The target was a tRNA-binding domain-containing protein from Geotrichum candidum.

Target sequence: MVDLRVGHIIKAIKHPDADSLYVSTIDMGDETGPRTVCSGLVNHIPLEEMQDRLVVVVANLKPVKMRGIKSAAMVLCAANDTSVEFVNPPEGSQPGERLFFETYNTSEPEPVLSPKRKIWETLQPGFTTNEQREVVFRKNGDEERKLVNKDGARCLTSSLANVPVR

Starting minibinder sequence: QLFFHNDPYRYMLALTALEESDSPEFRAAYKEMDKPFFDALDAGTAAAQQAFVETYGEKLFDYYEKLLNQ

Modelled complex:
């Protein structure tokens, strides 16, 4: 369902017309080139930490327009009440590499998730970090499933454990 | 929840749809809520986010559902 990929933030700037948003140019492996993404991270992550880094992106959300700039994906972060951290892809990851939750069939994700079906809103509450800072999905008491690449390597946060991922 | 504080996507999806609608009614709803939304986002606190949600949240998503079902 959801298209989770490795992305590379080539460059980020502050949004010229919104004080809390960064505007990032992110390579996600598309043949058409990098995408523009707006993220509400200005008050949580220094601009310097945005630059030239690997991130995990949600790549098939319907684009939104934020004060005149179209945002075509979402950068996945872990957060508690006071802190926000990036989800880190496995070391050595390349832009465009697919990520998936263990043992879930990786049937082809939809090109764009339909807003009427509310797929992201339904799934996102199950995205958290566990005690080992691994990104996991858990639905209604089921066993947790780790976010991994094709080799089974995990996605981690630098420090935030047992928090929501969104 | 703090989802609005760090990830405004759900609210911006609704606001974008209202702004881009051909309907004057939906565009008027957008104009009412645009500034309060960005004021709350720019404040960067749970309290400001909660206040926006309590004041406008039901209205915003009622309009959005109406737009999606037309």
């Amino acid at each position: 369902m959801v298209d989770l990929r490795v992305g590379h933030i080539i460059k980020a700037i502050k949004h010229p017309d919104a004080d809390s948003l960064y505007v990032s140019t992110i390579d996600m492996g598309d043949e058409t080139g990098p995408r523009t993404v707006c993220s509400g991270l200005v008050n949580h992550i220094p601009l310097e930490e945005m630059q030239d880094r690997l991130v995990v992106v949600v790549a098939n959300l319907k684009p939104v327009k934020m004060r005149g700039i179209k945002s075509a994906a979402m950068v996945l972060c872990a957060a508690n009440d006071t802190s926000v951290e990036f989800v880190n892809p496995p070391e050595g990851s390349q832009p465009g590499e697919r990520l998936f939750f263990e043992t879930y069939n990786t049937s082809e994700p939809e090109p764009v998730l339909s807003p009427k079906r509310k797929i992201w809103e339904t799934l996102q509450p199950g995205f958290t970090t566990n005690e080992q800072r691994e990104v996991v999905f858990r639905k209604n008491g089921d066993e947790e499933r780790k976010l991994v690449n094709k080799d089974g390597a995990r996605c981690l946060t630098s420090s935030l454990a047992n928090v929501p991922v969104r | 929840q703090l989802f609005f504080h760090n990830d405004p996507y759900r609210y911006m999806l609704a606001l974008t749809a209202l702004e881009e609608s051909d309907s004057p009614e939906f565009r008027a709803a957008y104009k009412e809520m645009d500034k309060p939304f960005f004021d709350a986002l720019d404040a960067g606190t749970a309290a400001a986010q909660q206040a926006f949600v309590e004041t406008y949240g039901e209205k915003l998503f009622d309009y959005y559902e109406k737009l999606l079902n037309q």

All structures and binding outcomes described here were predicted computationally, and none was measured.

The substitution H5E, in helix 1 of the binder, left predicted binding unchanged. The histidine had no consistent partner, and the glutamate only grazed target R166, forming no salt bridge despite its opposite charge. The starting design remained the parent.

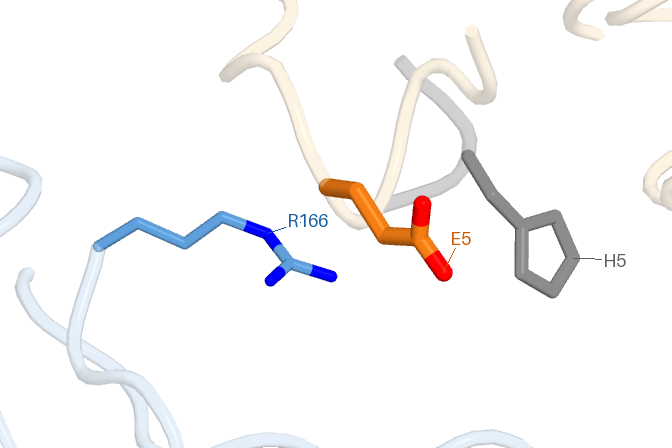
H5E near target R166, with the old binder overlaid on the new pose, the old side chain in gray, the new one in orange and target residues in blue. Dashes in these pictures mark polar contacts in a single prediction; only those that persist from model to model count as bonds in the text.

D42E, in helix 2, was expected to leave affinity about the same. The aspartate hydrogen-bonded to the backbone of target loop residues D19 and S20. The longer glutamate kept the bond to D19 and stayed near its like charge, while the S20 bond and the contact of binder L41 with target L21 were lost. D42 was retained.

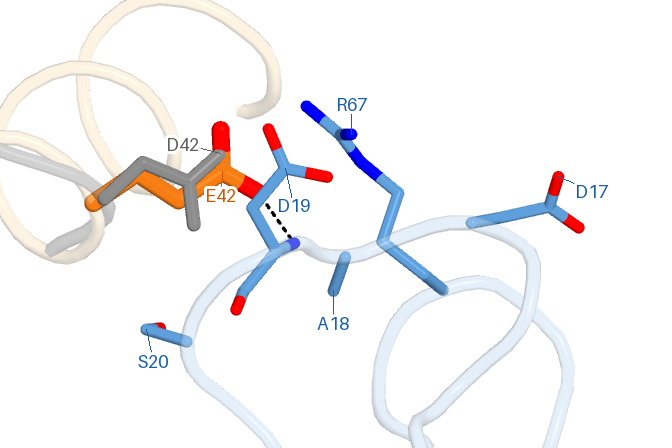
D42E with target D17, A18, D19, S20 and R67.

The helix 1 variant Y9E was expected to be a far weaker binder. The tyrosine had rested against target L61, V64 and M74 and hydrogen-bonded to the backbone of K62. With glutamate, the binder could not be placed reliably. Exchanging an aromatic ring for a charge probably suited this hydrophobic patch poorly, since a carboxylate is costly to remove from water. The parent kept Y9.

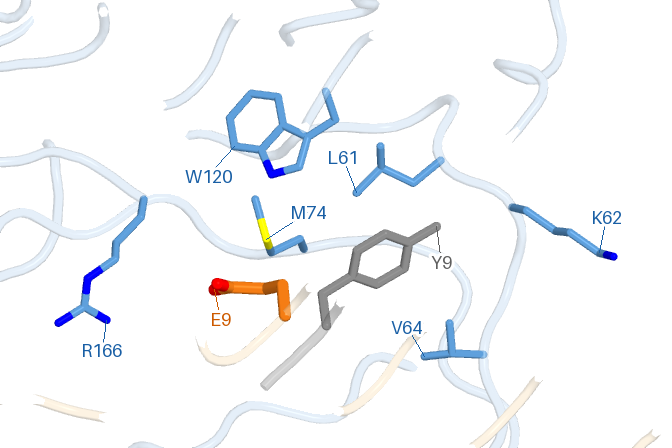
Y9E with target L61, K62, V64 and M74.

With M12A, also in helix 1, the modelled interface improved. Alanine touched target strand residues V64 and M66, as methionine had, and salt bridges appeared elsewhere: binder E19 paired with target K65, and binder D39 and D42 with target R67. The smaller side chain may have let the helices settle more favorably against the strand. This variant became the parent.

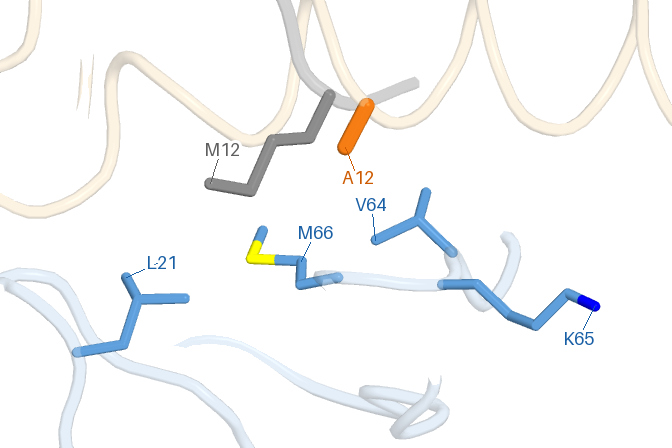
M12A with target L21, V64, K65 and M66.

Farther along helix 1, E19Y made no appreciable difference to predicted binding. The salt bridge to target K65 gave way to tyrosine packing against that lysine. Binder Y30 and D42 gained hydrogen bonds to target K65 and S20, respectively, while binder L41 lost its backbone hydrogen bond to target S20 and its contact with L21. Gains and losses may have cancelled, and E19 stayed.

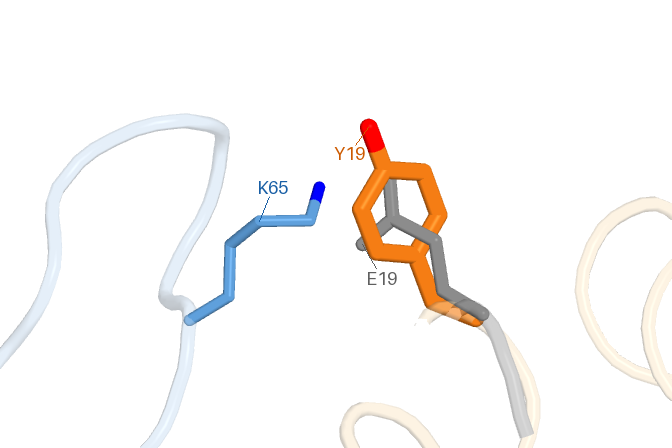
E19Y beside target K65.

F4S, in the loop before helix 1, was expected to enhance affinity. Phenylalanine had lain against target R166, whereas serine formed a hydrogen bond with it. A small polar residue may have fitted better beside the arginine, though the loss of bulk could have mattered as much as the bond. F4S was carried forward with M12A.

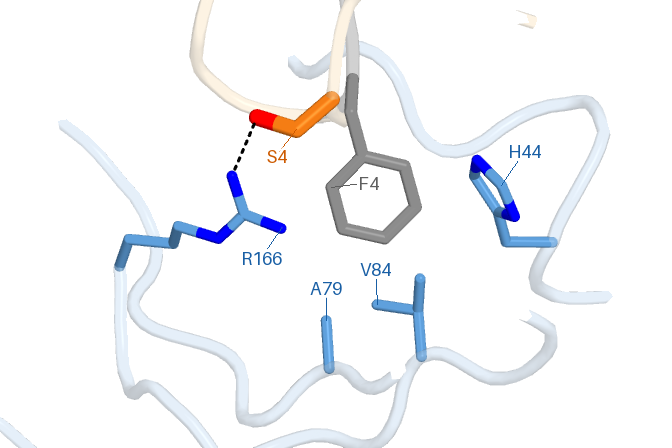
F4S with target H44, A79, V84 and R166.

The double substitution H5E/P8I, in helix 1, improved predicted binding. In this parent, H5 contacted target L41, C77, V84 and R166 and hydrogen-bonded to the backbone of G40 and R166. E5 lay against target S39, G40, L41 and M74, with a hydrogen bond to the G40 backbone, and I8 touched target M66 as proline had. Binder N6 exchanged its contacts with target M74 and R166 for hydrogen bonds to W120 and Q124, and binder Y9 lost contact with M74.

Replacing proline, which lacks a backbone amide hydrogen, may have altered how the start of the helix sat. However, H5E had been tried alone only in a parent where position 5 was scarcely engaged, so neither substitution could be credited separately. Both entered the parent.

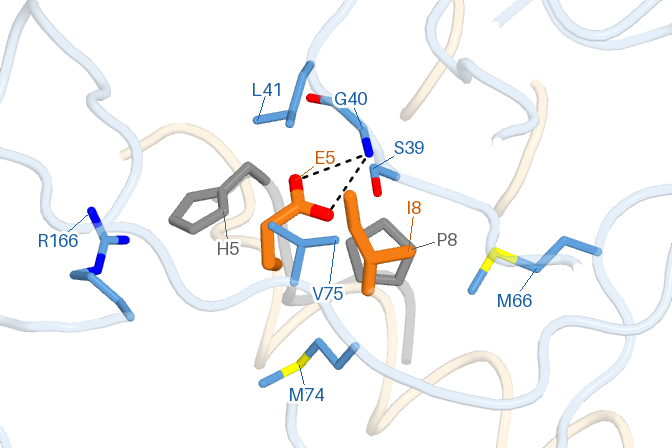
H5E/P8I with target S39, G40, L41, M66, M74 and R166.

For L2E, in the binder's N-terminal loop, expected affinity was similar to the parent's. Leucine had only brushed target H44 and R166. Glutamate hydrogen-bonded to the histidine and, through its backbone, to the arginine. Such bonds may merely replace bonds to water, and the substitution was not kept.

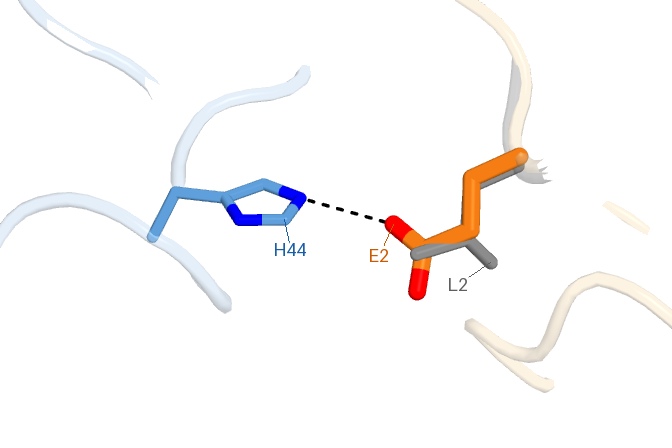
L2E beside target H44.

N6F/E65K, spanning helices 1 and 3, left predicted binding essentially unchanged. Position 6 traded hydrogen bonds to target W120 and Q124 for ring contacts with M74, W120 and E121. Charge reversal at binder position 65 reduced a salt bridge with target K118 to a glancing contact. The substitutions could have been individually neutral or could have offset each other, and neither was adopted.

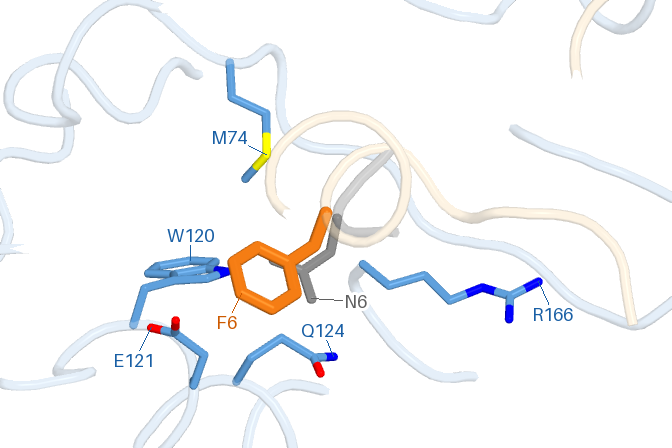
N6F with target M74, W120, E121, Q124 and R166.

With N6S, the modelled interface neither improved nor deteriorated. Serine preserved the hydrogen bond to target W120 and still touched Q124, though without bonding to it. Binder R10 gained contact with target E121, while binder E5 and L41 lost packing against target G40 and S20, respectively. The Q124 bond appeared dispensable, but the parent kept N6.

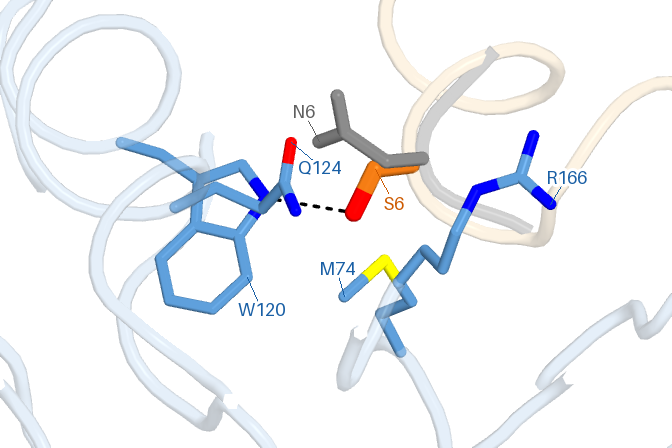
N6S with target M74, W120, Q124 and R166.

The N6Q variant was expected to bind about as well as the parent. The longer amide hydrogen-bonded to target W120 and lay against both W120 and Q124, suggesting that this helical part of the target accepted polar partners of different lengths. Asparagine again stayed.

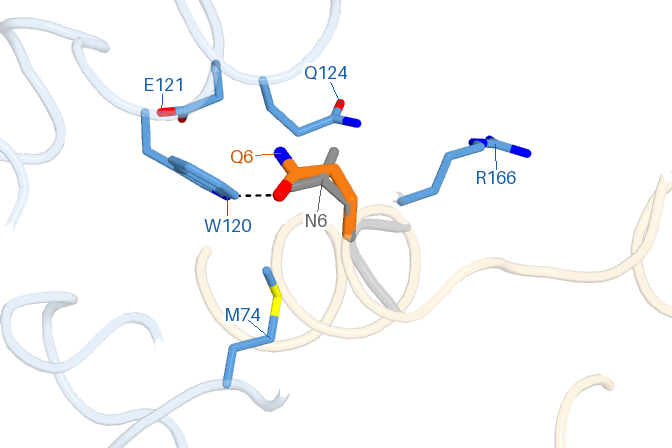
N6Q with target M74, W120, E121, Q124 and R166.

K35R, in helix 2, had no clear effect on predicted affinity. Both side chains made only marginal contact with target R67, which shares their positive charge, and the salt bridge from binder D39 to R67 was lost. The variant was set aside.

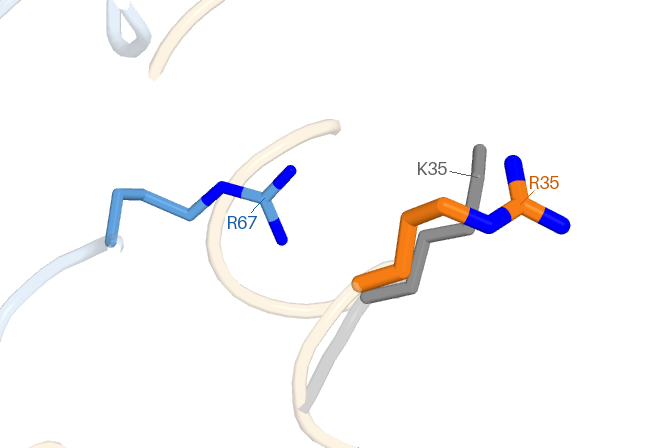
K35R near target R67.

L2F/A17S, in the N-terminal loop and helix 1, left predicted binding where it was. Phenylalanine contacted target H44, D81, T82 and V84, with a backbone hydrogen bond to R166. Serine skimmed target K62 where alanine had had no stable partner, and binder E20 gained a salt bridge to that lysine. The added contacts did not explain the lack of improvement, and the parent stood.

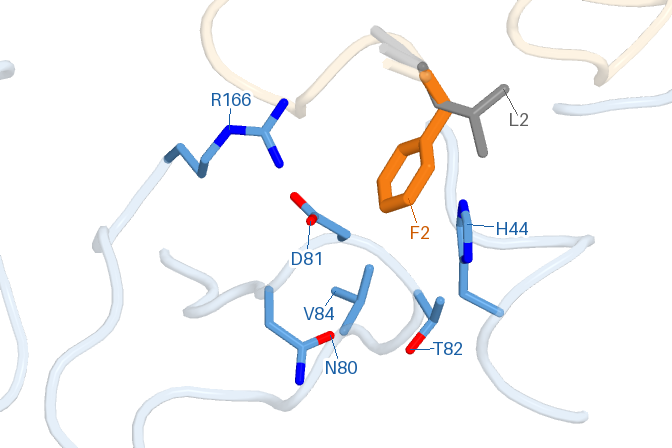
L2F with target H44, D81, T82, V84 and R166.

G44H, in the loop after helix 2, was expected to be neutral for affinity. Glycine had only just reached target N43, while the new histidine lay against target N43 and H44. Any benefit may have been offset by losing glycine's backbone freedom in a loop. The binder kept G44.

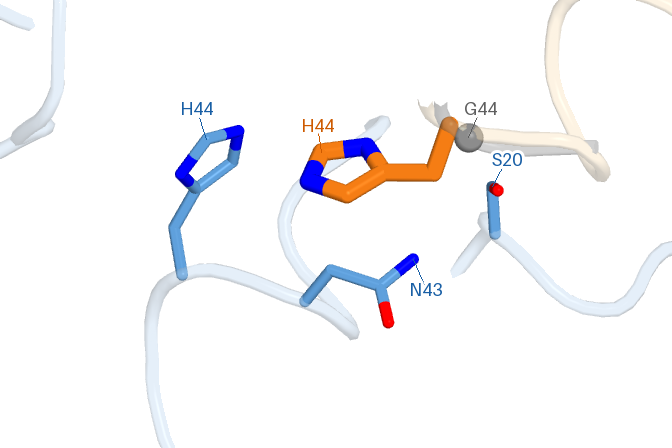
Binder G44H with target S20, N43 and H44.

For E19I/F38Y, in helices 1 and 2, predicted binding was unchanged. Isoleucine gave up the salt bridge to target K65 and found no lasting partner, while tyrosine met target M66 and R67 as phenylalanine had. Binder D34 replaced D39 in pairing with R67, suggesting that nearby acids could stand in for one another. Neither substitution was carried forward.

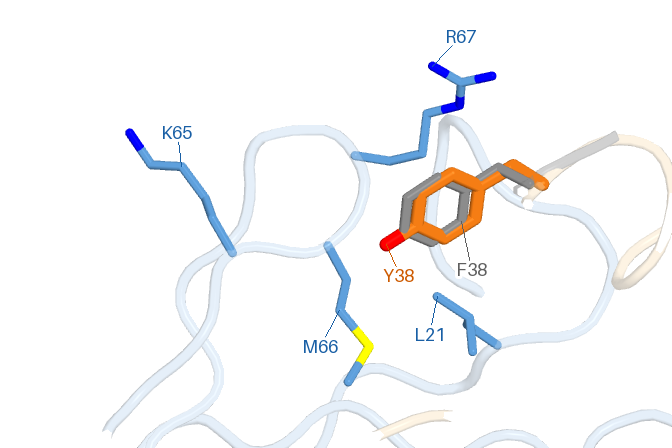
F38Y with target L21, K65, M66 and R67.

The helix 1 variant R10K was expected to be neither a stronger nor a weaker binder. Arginine had made slight contact with target E121, and lysine made no consistent contact, while binder N6 gained packing against target W120. Position 10 seemed to contribute little directly in this parent, and R10 was retained.

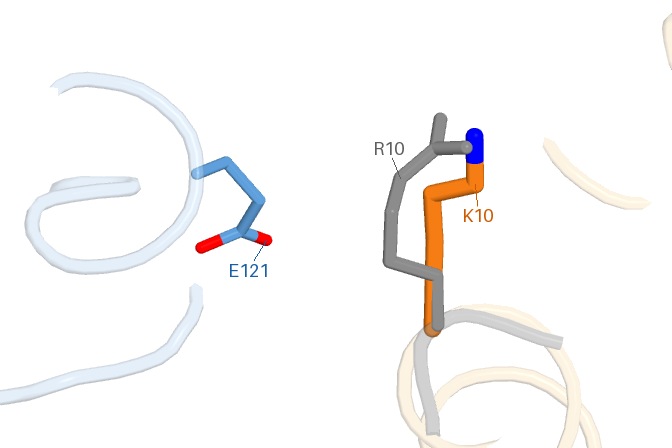
R10K near target E121.

The best design overall was F4S/H5E/P8I/M12A. Its interface was modelled with confidence, and it was expected to be a far stronger binder than the starting design.

Final sequence: QLFSENDIYRYALALTALEESDSPEFRAAYKEMDKPFFDALDAGTAAAQQAFVETYGEKLFDYYEKLLNQ

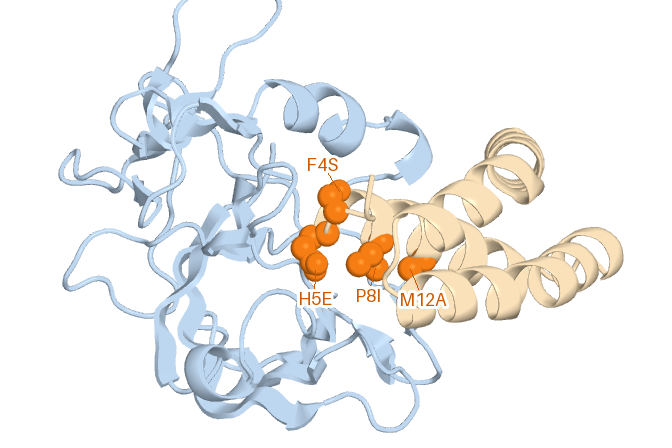
The whole final complex, with the target in pale blue, the binder in pale orange and the side chains that differ from the start as orange spheres.

Against this target, the predictions favored a helix presenting nonpolar side chains to target L61, V64 and M66. Binder Y9 offered both an aromatic ring and a hydrogen bond to the target backbone, and an acid there was the clearest thing to avoid. Small residues were preferred at two binder positions: alanine over methionine at 12, and serine over phenylalanine at 4, which still touched target R166 in the final design, though without its hydrogen bond. Glutamate at 5 and isoleucine at 8 were favored as a pair. Binder L13 and T16 also covered target V64, and binder D7 paired with target R166, but these positions were never varied.

Around this core, the modelled interface placed an aromatic residue at binder position 38 against target M66 and R67, binder L41 against target S20 and L21, and binder acids opposite target bases: E19 at K65, D39 and D42 at R67, and E65 at K118. Several of these salt bridges appeared individually expendable, and binder position 6 tolerated varied side chains. Added contacts from binder loop positions 2 and 44 brought no predicted gain, so the predictions favored refining the fit in and just before helix 1 over extending the edges of the interface.